Designing a helical minibinder against N-(5'-phosphoribosyl)anthranilate isomerase

The chemical problem at this site is a mixed surface: a helix and nearby loops expose greasy side chains among serines and charged groups, and a binder has to cover the former without stranding the latter. The target is N-(5'-phosphoribosyl)anthranilate isomerase from Bacteroidota, and the binder has 72 residues. All structures and effects on binding are a model's predictions, not measurements.

Target sequence: MNVKLKVCGMRDGMNVLEVSLLRPDYMGFIFYDKSPRYVGENFSLPEFFPSSIKRVGVFVNETVENMTRIAKQLQLDYVQLHGHESVEVCQEMKSKGIGVIKVFSVDEEFDFNGTKPYQPVSDYFLFDTKGKYYGGNAQLFDWSLLKKYDQQVPFFLSGGITPDNIGTVTALNGMNIHALDVNSGVEAAPAMKSIDKLNSLISQITHLHTKSNV

Starting binder: MRENIRELRELARWLRENGLDPAHVKRIEKLIQALDDEKDNEEIALHVRQVAKGFIAYLKKLVRRVERALRQ

Predicted structure:
């Protein structure tokens, strides 16, 4: 299994720089003011933010106007649409040349047919398998249930991924998974990532790549 | 690249002399090692140089804030 890494919920400038040294493929910044990981109103990236890391802005039911303004200001590569955004909102953002990641919150009863209208207007999907528990204590969704997804759009897997549970990601072998999305499972505190937990996670991702090649 | 390493060493020396958080000194040491280790891959070397410039810019702002506080 060859997957990319997204580290979401970044806020603190020194923490962004430390995580950048680990070379994640994507870094996420949350612009939803009800999130404990909201970046704040005067957020800016550290100077010389690496060009090889894709910048993802995370929004919940935000207007196209505001998302476009923030995407221009921070040179976002993608908007991650984490609310109930319509196909039309996705199309508008894509027409502006901004990448689109459409999020679906999945549980055992999720109807994957609901993803089909979003296929032509999304560069990626993200399946958020975080349970209903607050504080990041989500129980692992049985990721093998993603075999019901038609696999047409490459996806990010999100929801409670930690160094301790990442080994179960092998249930995704043969699926169109693009990246793992990690947030609270690698934190020392909300919006403060633990370098030790991230190093442990990255080491295990490397072992997954090795097992796939053998 | 050697210019970045020299600036990082000067910042580490300043931080040690002023008794500031040893975590920053450890971060500088890791970064110098990464600059040394990654010089054979252009894409990785560019990435590590960008991170190094970001660290230098951040730490210079910290130094200026501390210096202003020490005057007052």
């Amino acid at each position: 299994m060859n997957v990319k890494l997204k580290v979401c919920g970044m806020r603190d400038g020194m923490n962004v720089l430390e995580v950048s040294l680990l070379r994640p493929d994507y870094m996420g910044f949350i612009f939803y003011d009800k999130s404990p990981r909201y970046v704040g109103e005067n957020f800016s990236l550290p100077e010389f933010f690496p060009s090889s890391i894709k910048r993802v802005g995370v929004f919940v039911n935000e207007t196209v106007e505001n998302m476009t303004r923030i995407a221009k200001q921070l040179q976002l590569d993608y908007v991650q649409l984490h609310g109930h955004e319509s196909v039309e909102v996705c199309q508008e953002m894509k027409s502006k040349g901004i990448g689109v990641i459409k999020v679906f919150s999945v549980d055992e009863e999720f109807d994957f047919n609901g993803t089909k209208p979003y296929q032509p207007v999304s560069d990626y999907f993200l399946f958020d398998t975080k349970g209903k528990y607050y504080g990041g204590n989500a129980q692992l969704f049985d990721w093998s249930l993603l075999k019901k997804y038609d696999q047409q759009v490459p996806f990010f897997l999100s929801g409670g991924i930690t160094p301790d549970n990442i080994g179960t990601v092998t249930a995704l072998n043969g699926m169109n998974i693009h990246a793992l999305d990690v947030n609270s499972g690698v934190e020392a505190a909300p919006a403060m990532k633990s370098i030790d937990k991230l190093n442990s996670l990255i080491s295990q991702i490397t072992h997954l790549h090795t097992k796939s090649n053998v | 690249m050697r210019e970045n390493i020299r600036e990082l060493r000067e910042l580490a020396r300043w931080l040690r002399e002023n008794g500031l958080d040893p975590a920053h000194v450890k971060r500088i040491e890791k970064l110098i090692q990464a600059l040394d280790d990654e010089k054979d891959n252009e894409e990785i070397a560019l990435h590590v140089r960008q991170v190094a410039k970001g660290f230098i810019a951040y730490l210079k702002k910290l130094v200026r804030r501390v210096e202003r506080a020490l005057r007052q």

Every change is made in the binder, and each mutant is compared with the parent sequence, meaning the best design so far.

The first mutant is H47A+F55Y, on helix 3. His47 hydrogen-bonds to the target's Ser52 and Ser20 backbone and rests against Arg23, Pro50 and Ile53, while Phe55 covers target Met14, Leu17 and Glu18. According to the prediction, this mutant binds far worse than the parent sequence. The model cannot place it reliably. Alanine gives up the side-chain hydrogen bonds and tyrosine brings a hydroxyl to a largely greasy patch, so either could be responsible.

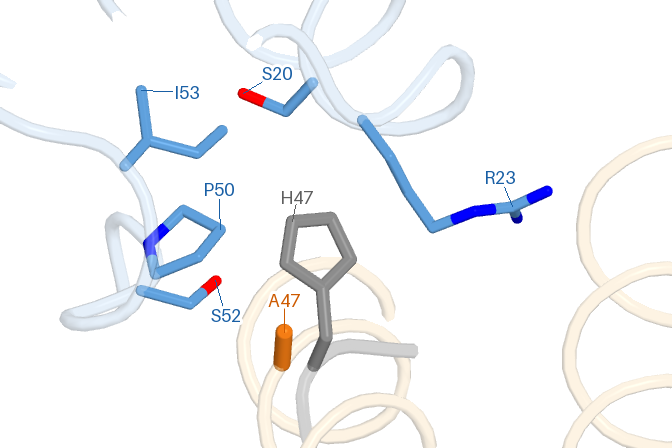
H47A beside target Ser20, Arg23, Pro50, Ser52 and Ile53, with the old side chain gray, the new one orange and target residues blue. The close-ups each come from a single predicted structure, whose polar contacts are dashed; the description keeps to bonds found in a majority of the models.

K26R+L35I alters two helix 2 residues that have no consistent contact with the target. The modelled effect is a probable improvement, and this becomes the parent sequence. Neither new residue engages the target steadily, so contacts do not explain the gain, and neither change can claim it alone.

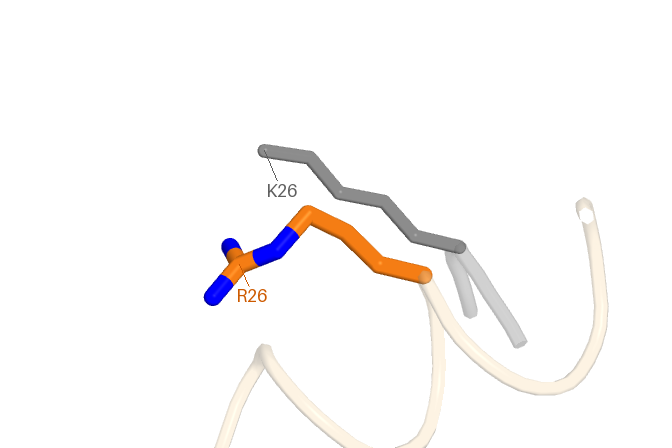
K26R, with no target residue near enough to draw.

V51G removes the helix 3 side chain that sits against target Ser20, Leu21 and Pro50. Predicted binding deteriorates sharply, and no dependable binding geometry emerges. Glycine presumably leaves a cavity and may also loosen the helix.

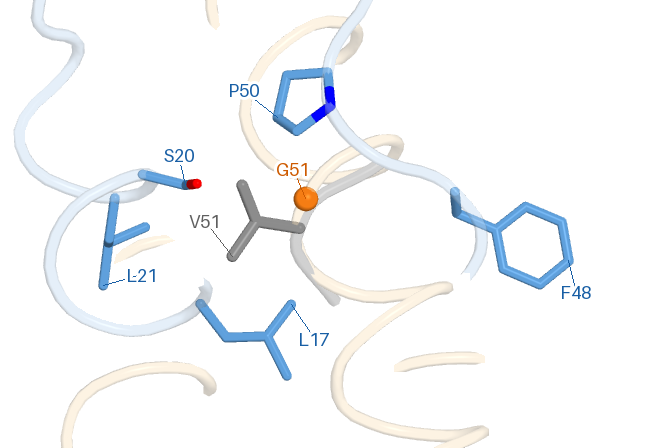
V51G, overlaid on the parent pose, with target Leu17, Ser20, Leu21, Phe48 and Pro50.

V51M+K53F replaces the same valine along with Lys53, which lies against target Phe48. The mutant is predicted to bind much worse, and its placement is uncertain. Methionine may be too long for the space that valine fills, though the phenylalanine could share the blame.

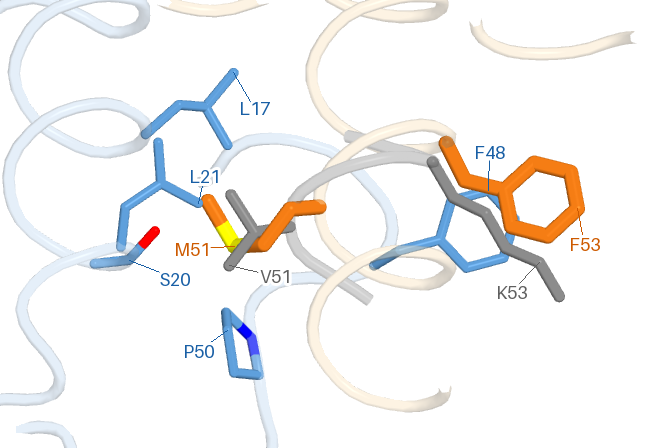
V51M+K53F near target Leu17, Ser20, Leu21, Phe48 and Pro50.

V63K changes a helix 3 valine that makes no lasting target contact. The computed result is a probable impairment. Lysine makes none either, but binder Tyr58 loses its contact with target Leu17, which suggests an indirect effect on how the helix sits.

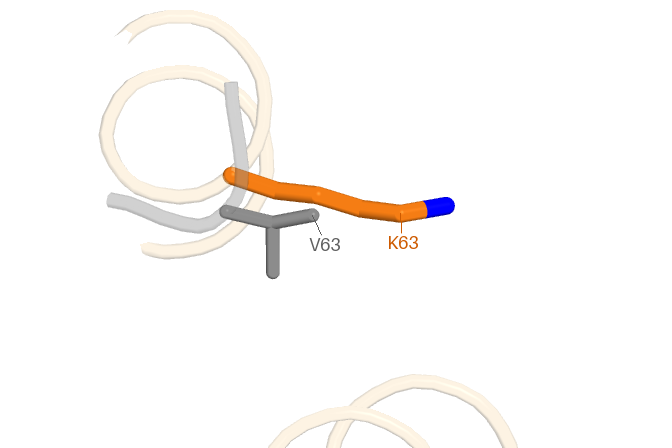
V63K, with no target residue within drawing range.

K53R swaps the lysine lying on target Phe48 for another long cation. Predicted binding remains comparable, and the parent sequence stays. Arginine keeps the contact, probably because either flexible chain can lie along the ring.

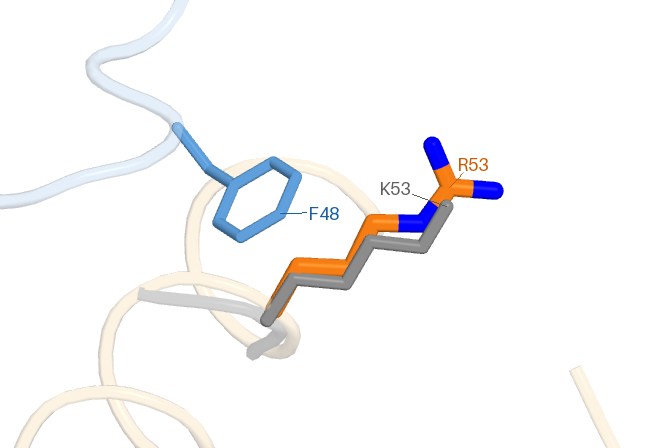
K53R beside target Phe48.

R27Y replaces a helix 2 arginine that touches target Met14 and forms a salt bridge with Glu18. The model has this mutant binding worse than the parent sequence. Tyrosine touches target Met14, Glu18 and Leu21 and hydrogen-bonds to the Leu17 backbone, but the salt bridge is gone and binder Phe55 no longer reaches Glu18. The added packing apparently cannot replace the charge pair.

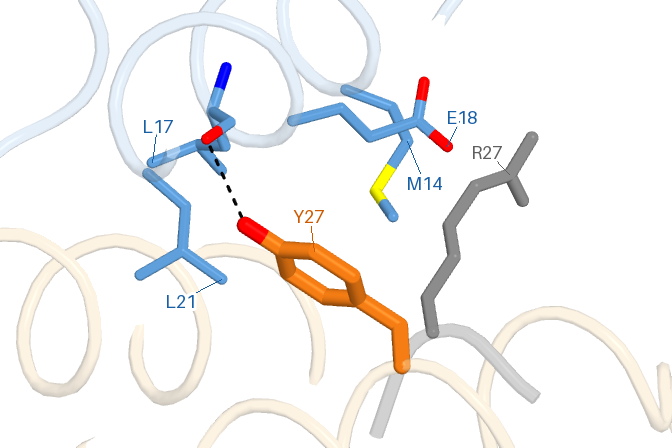
R27Y with target Met14, Leu17, Glu18 and Leu21.

R49E reverses the charge of a helix 3 residue with no steady hold on the target. The prediction is a large improvement, and the mutant becomes the parent sequence. Glu49 has no steady contact either, yet helix 2 settles differently. Arg27 adds a salt bridge to target Asp12, Ile28 meets target Met14, and Leu31 moves from target Leu21 to Leu17. On helix 3, Phe55 loses target Glu18. These shifts may underlie the gain, but how position 49 would cause them is unclear.

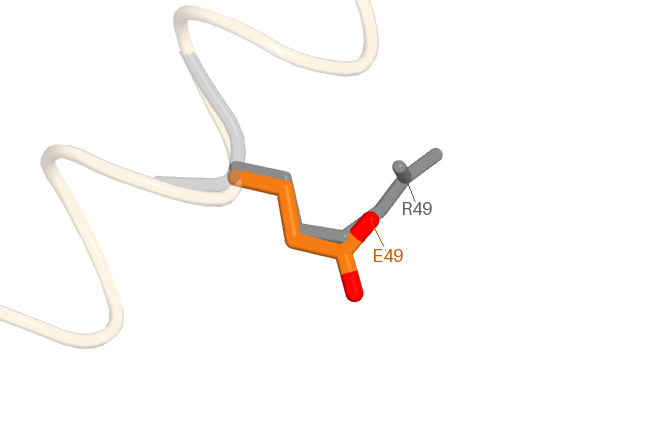
R49E, with no target residue close enough to show.

V51E puts an acid in place of the valine, which now touches target Ser20 and Leu21. Computed binding deteriorates severely, with no trustworthy pose. Burying a carboxylate beside leucine is probably costly, and the three substitutions tried here together suggest a need for a compact, nonpolar side chain.

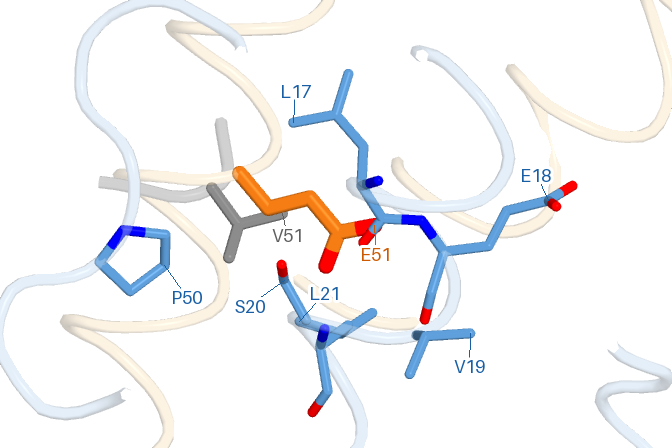
V51E, overlaid on the parent pose, with target Leu17, Glu18, Val19, Ser20, Leu21 and Pro50.

R27D+A34P changes two helix 2 residues: Arg27, which pairs with target Asp12 and Glu18 and touches Met14, and Ala34, which grazes target Leu21. The mutant is expected to bind far worse. Neither replacement keeps a steady contact. Binder Leu31 slips back from target Leu17 to Leu21 and Tyr58 leaves target Gly13, while His24 and Val51 pick up target Met14 and Pro50, respectively. Aspartate is likely repelled by the two acids, and proline may distort the helix; their effects cannot be separated.

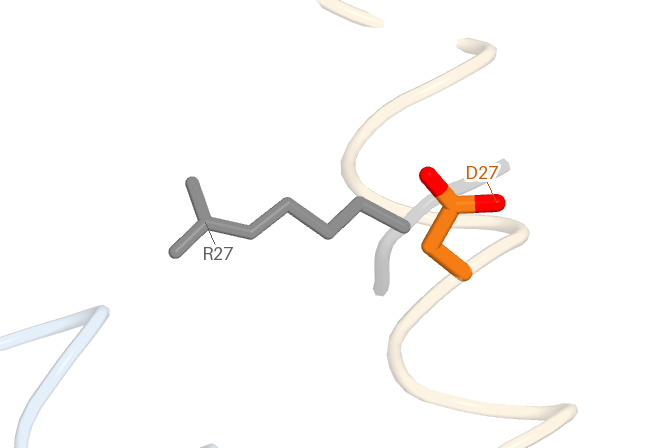
R27D, with the parent binder overlaid on the mutant pose and no target residue near enough to draw.

L46V+K61E alters Leu46, which only brushes target Ser51, and Lys61, which forms a salt bridge with target Glu47. The modelled outcome is a probable wash, so neither change is kept. Both contacts disappear, suggesting that this salt bridge at the edge of the site contributes little.

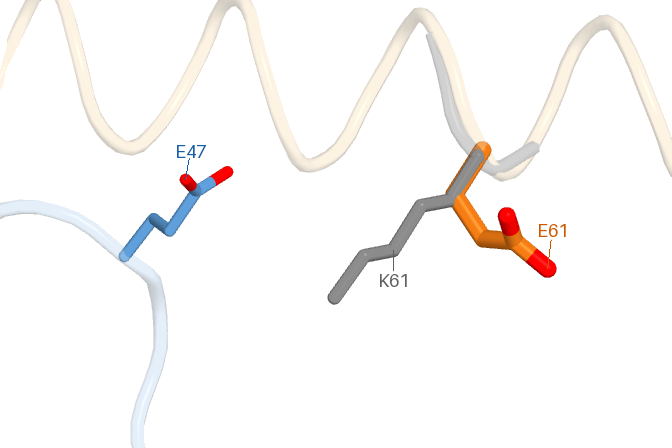
K61E with target Glu47.

H47N+E49R restores Arg49, at a position still without steady contacts, and replaces the histidine nestled among target Ser20, Arg23, Pro50, Ser52 and Ile53. Predicted binding remains about level, and the parent sequence is retained. Asparagine keeps the hydrogen bond to the Ser20 backbone and the Arg23 contact but loses the rest, so that bond may be what matters most. The result also cautions against treating Glu49 as essential, although the two changes could offset each other.

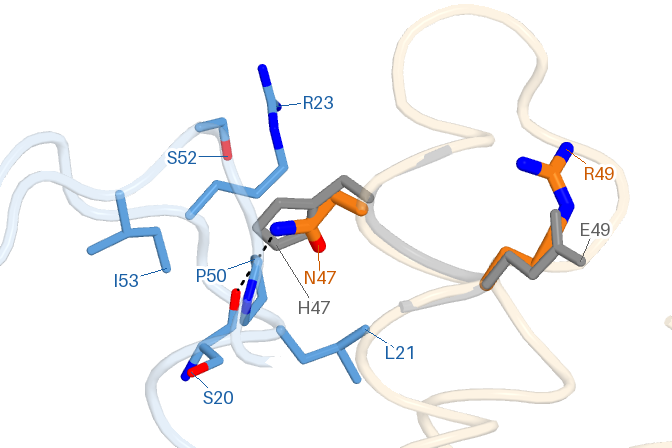
H47N+E49R with target Ser20, Leu21, Arg23, Pro50, Ser52 and Ile53.

I44Y enlarges a binder loop residue that leans on target Arg23. According to the prediction, it binds much like the parent sequence, which stays in place. Tyrosine keeps that contact and binder Glu38 gains a salt bridge to the same arginine, to no clear benefit, perhaps because the spot is exposed to water.

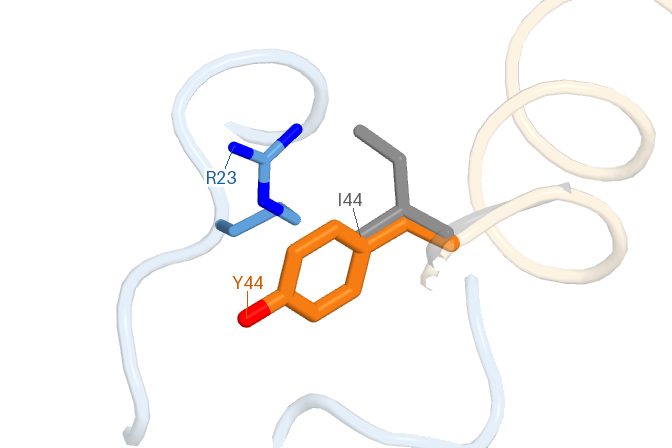
I44Y beside target Arg23.

L31K+I35Y changes Leu31, which covers target Leu17 and Glu18, and Ile35, which now rests on target Leu21. A major impairment is predicted, and the model finds no convincing arrangement for the pair of proteins. Lysine might seem to suit Glu18, but it would bring charge against Leu17, while tyrosine may crowd Leu21. Either could account for the loss.

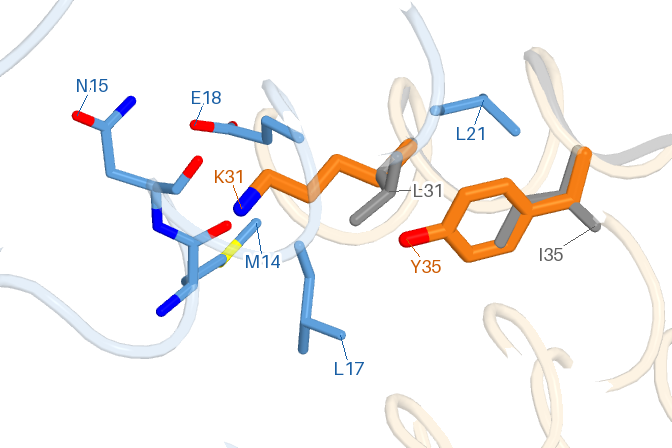
L31K+I35Y, overlaid on the parent pose, with target Met14, Asn15, Leu17, Glu18 and Leu21.

H47R puts a long cation in place of the histidine that bonds to target Ser20 and Ser52. Modelled binding deteriorates greatly, and the pose becomes unreliable. Arginine is probably too large for a niche that accepts histidine or asparagine, and its charge would lie near target Arg23.

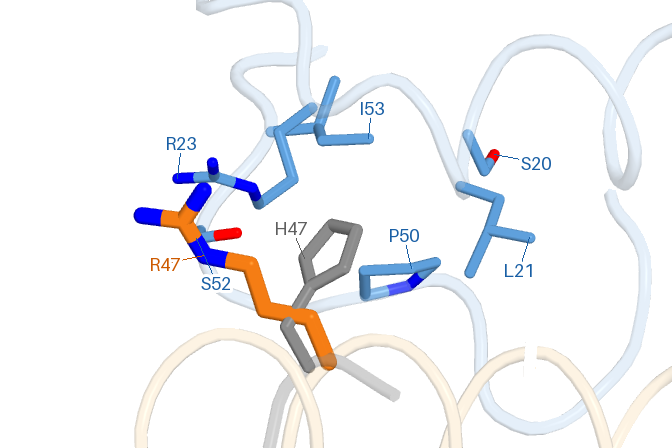
H47R, overlaid on the parent pose, with target Ser20, Leu21, Arg23, Pro50, Ser52 and Ile53.

L46S replaces the helix 3 leucine that skims target Ser51. The prediction shows no real difference, and the change is not adopted. Serine loses that marginal contact, which seems to matter little.

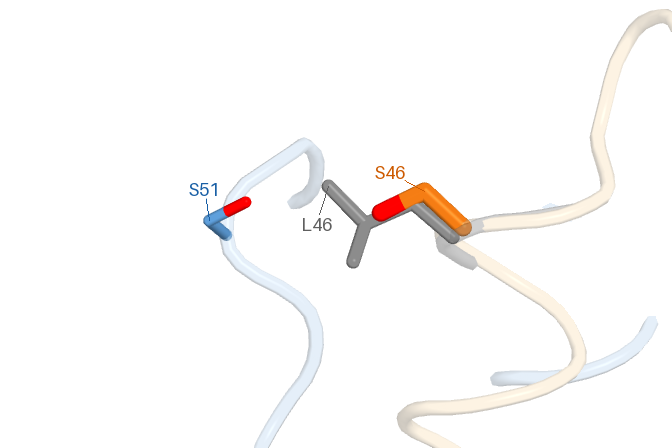
L46S near target Ser51.

The best design overall carries K26R+L35I+R49E. It is predicted to bind far better than the starting binder, with a confidently modelled interface.

Final binder: MRENIRELRELARWLRENGLDPAHVRRIEKLIQAIDDEKDNEEIALHVEQVAKGFIAYLKKLVRRVERALRQ

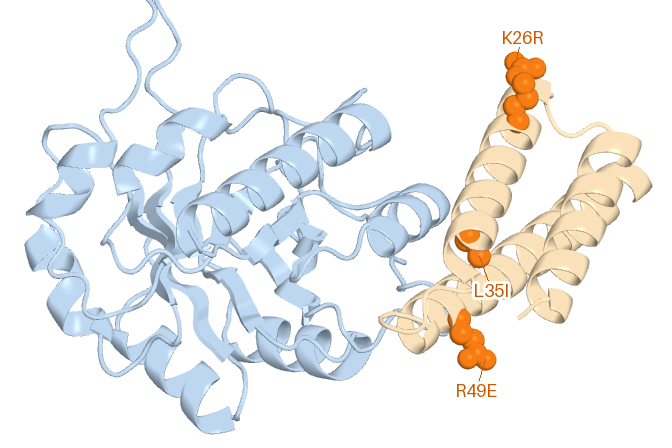
The final complex, with the target pale blue, the binder pale orange and side chains that differ from the start as orange spheres.

For this target, the predictions favor nonpolar cover over its Met14, Leu17 and Leu21, supplied by binder Ile28, Leu31, Ile35, Val51, Phe55 and Tyr58. Position 51 appears to need a compact hydrophobic side chain. Position 27 favors arginine facing target Asp12 and Glu18, and position 47 a modestly sized hydrogen-bond donor for the target's Ser20 backbone. Binder Gln50 also hydrogen-bonds to target Ser51, though it is untested. Positions 44, 46 and 61 look tolerant, and 53 accepts lysine or arginine. The predictions argue against gaps or charge at 51, arginine at 47, giving up the cation at 27 and, less certainly, charged or bulky residues at 31 and 35. Residues outside the interface also deserve attention, since both predicted gains arise from changes that make no steady target contact when introduced.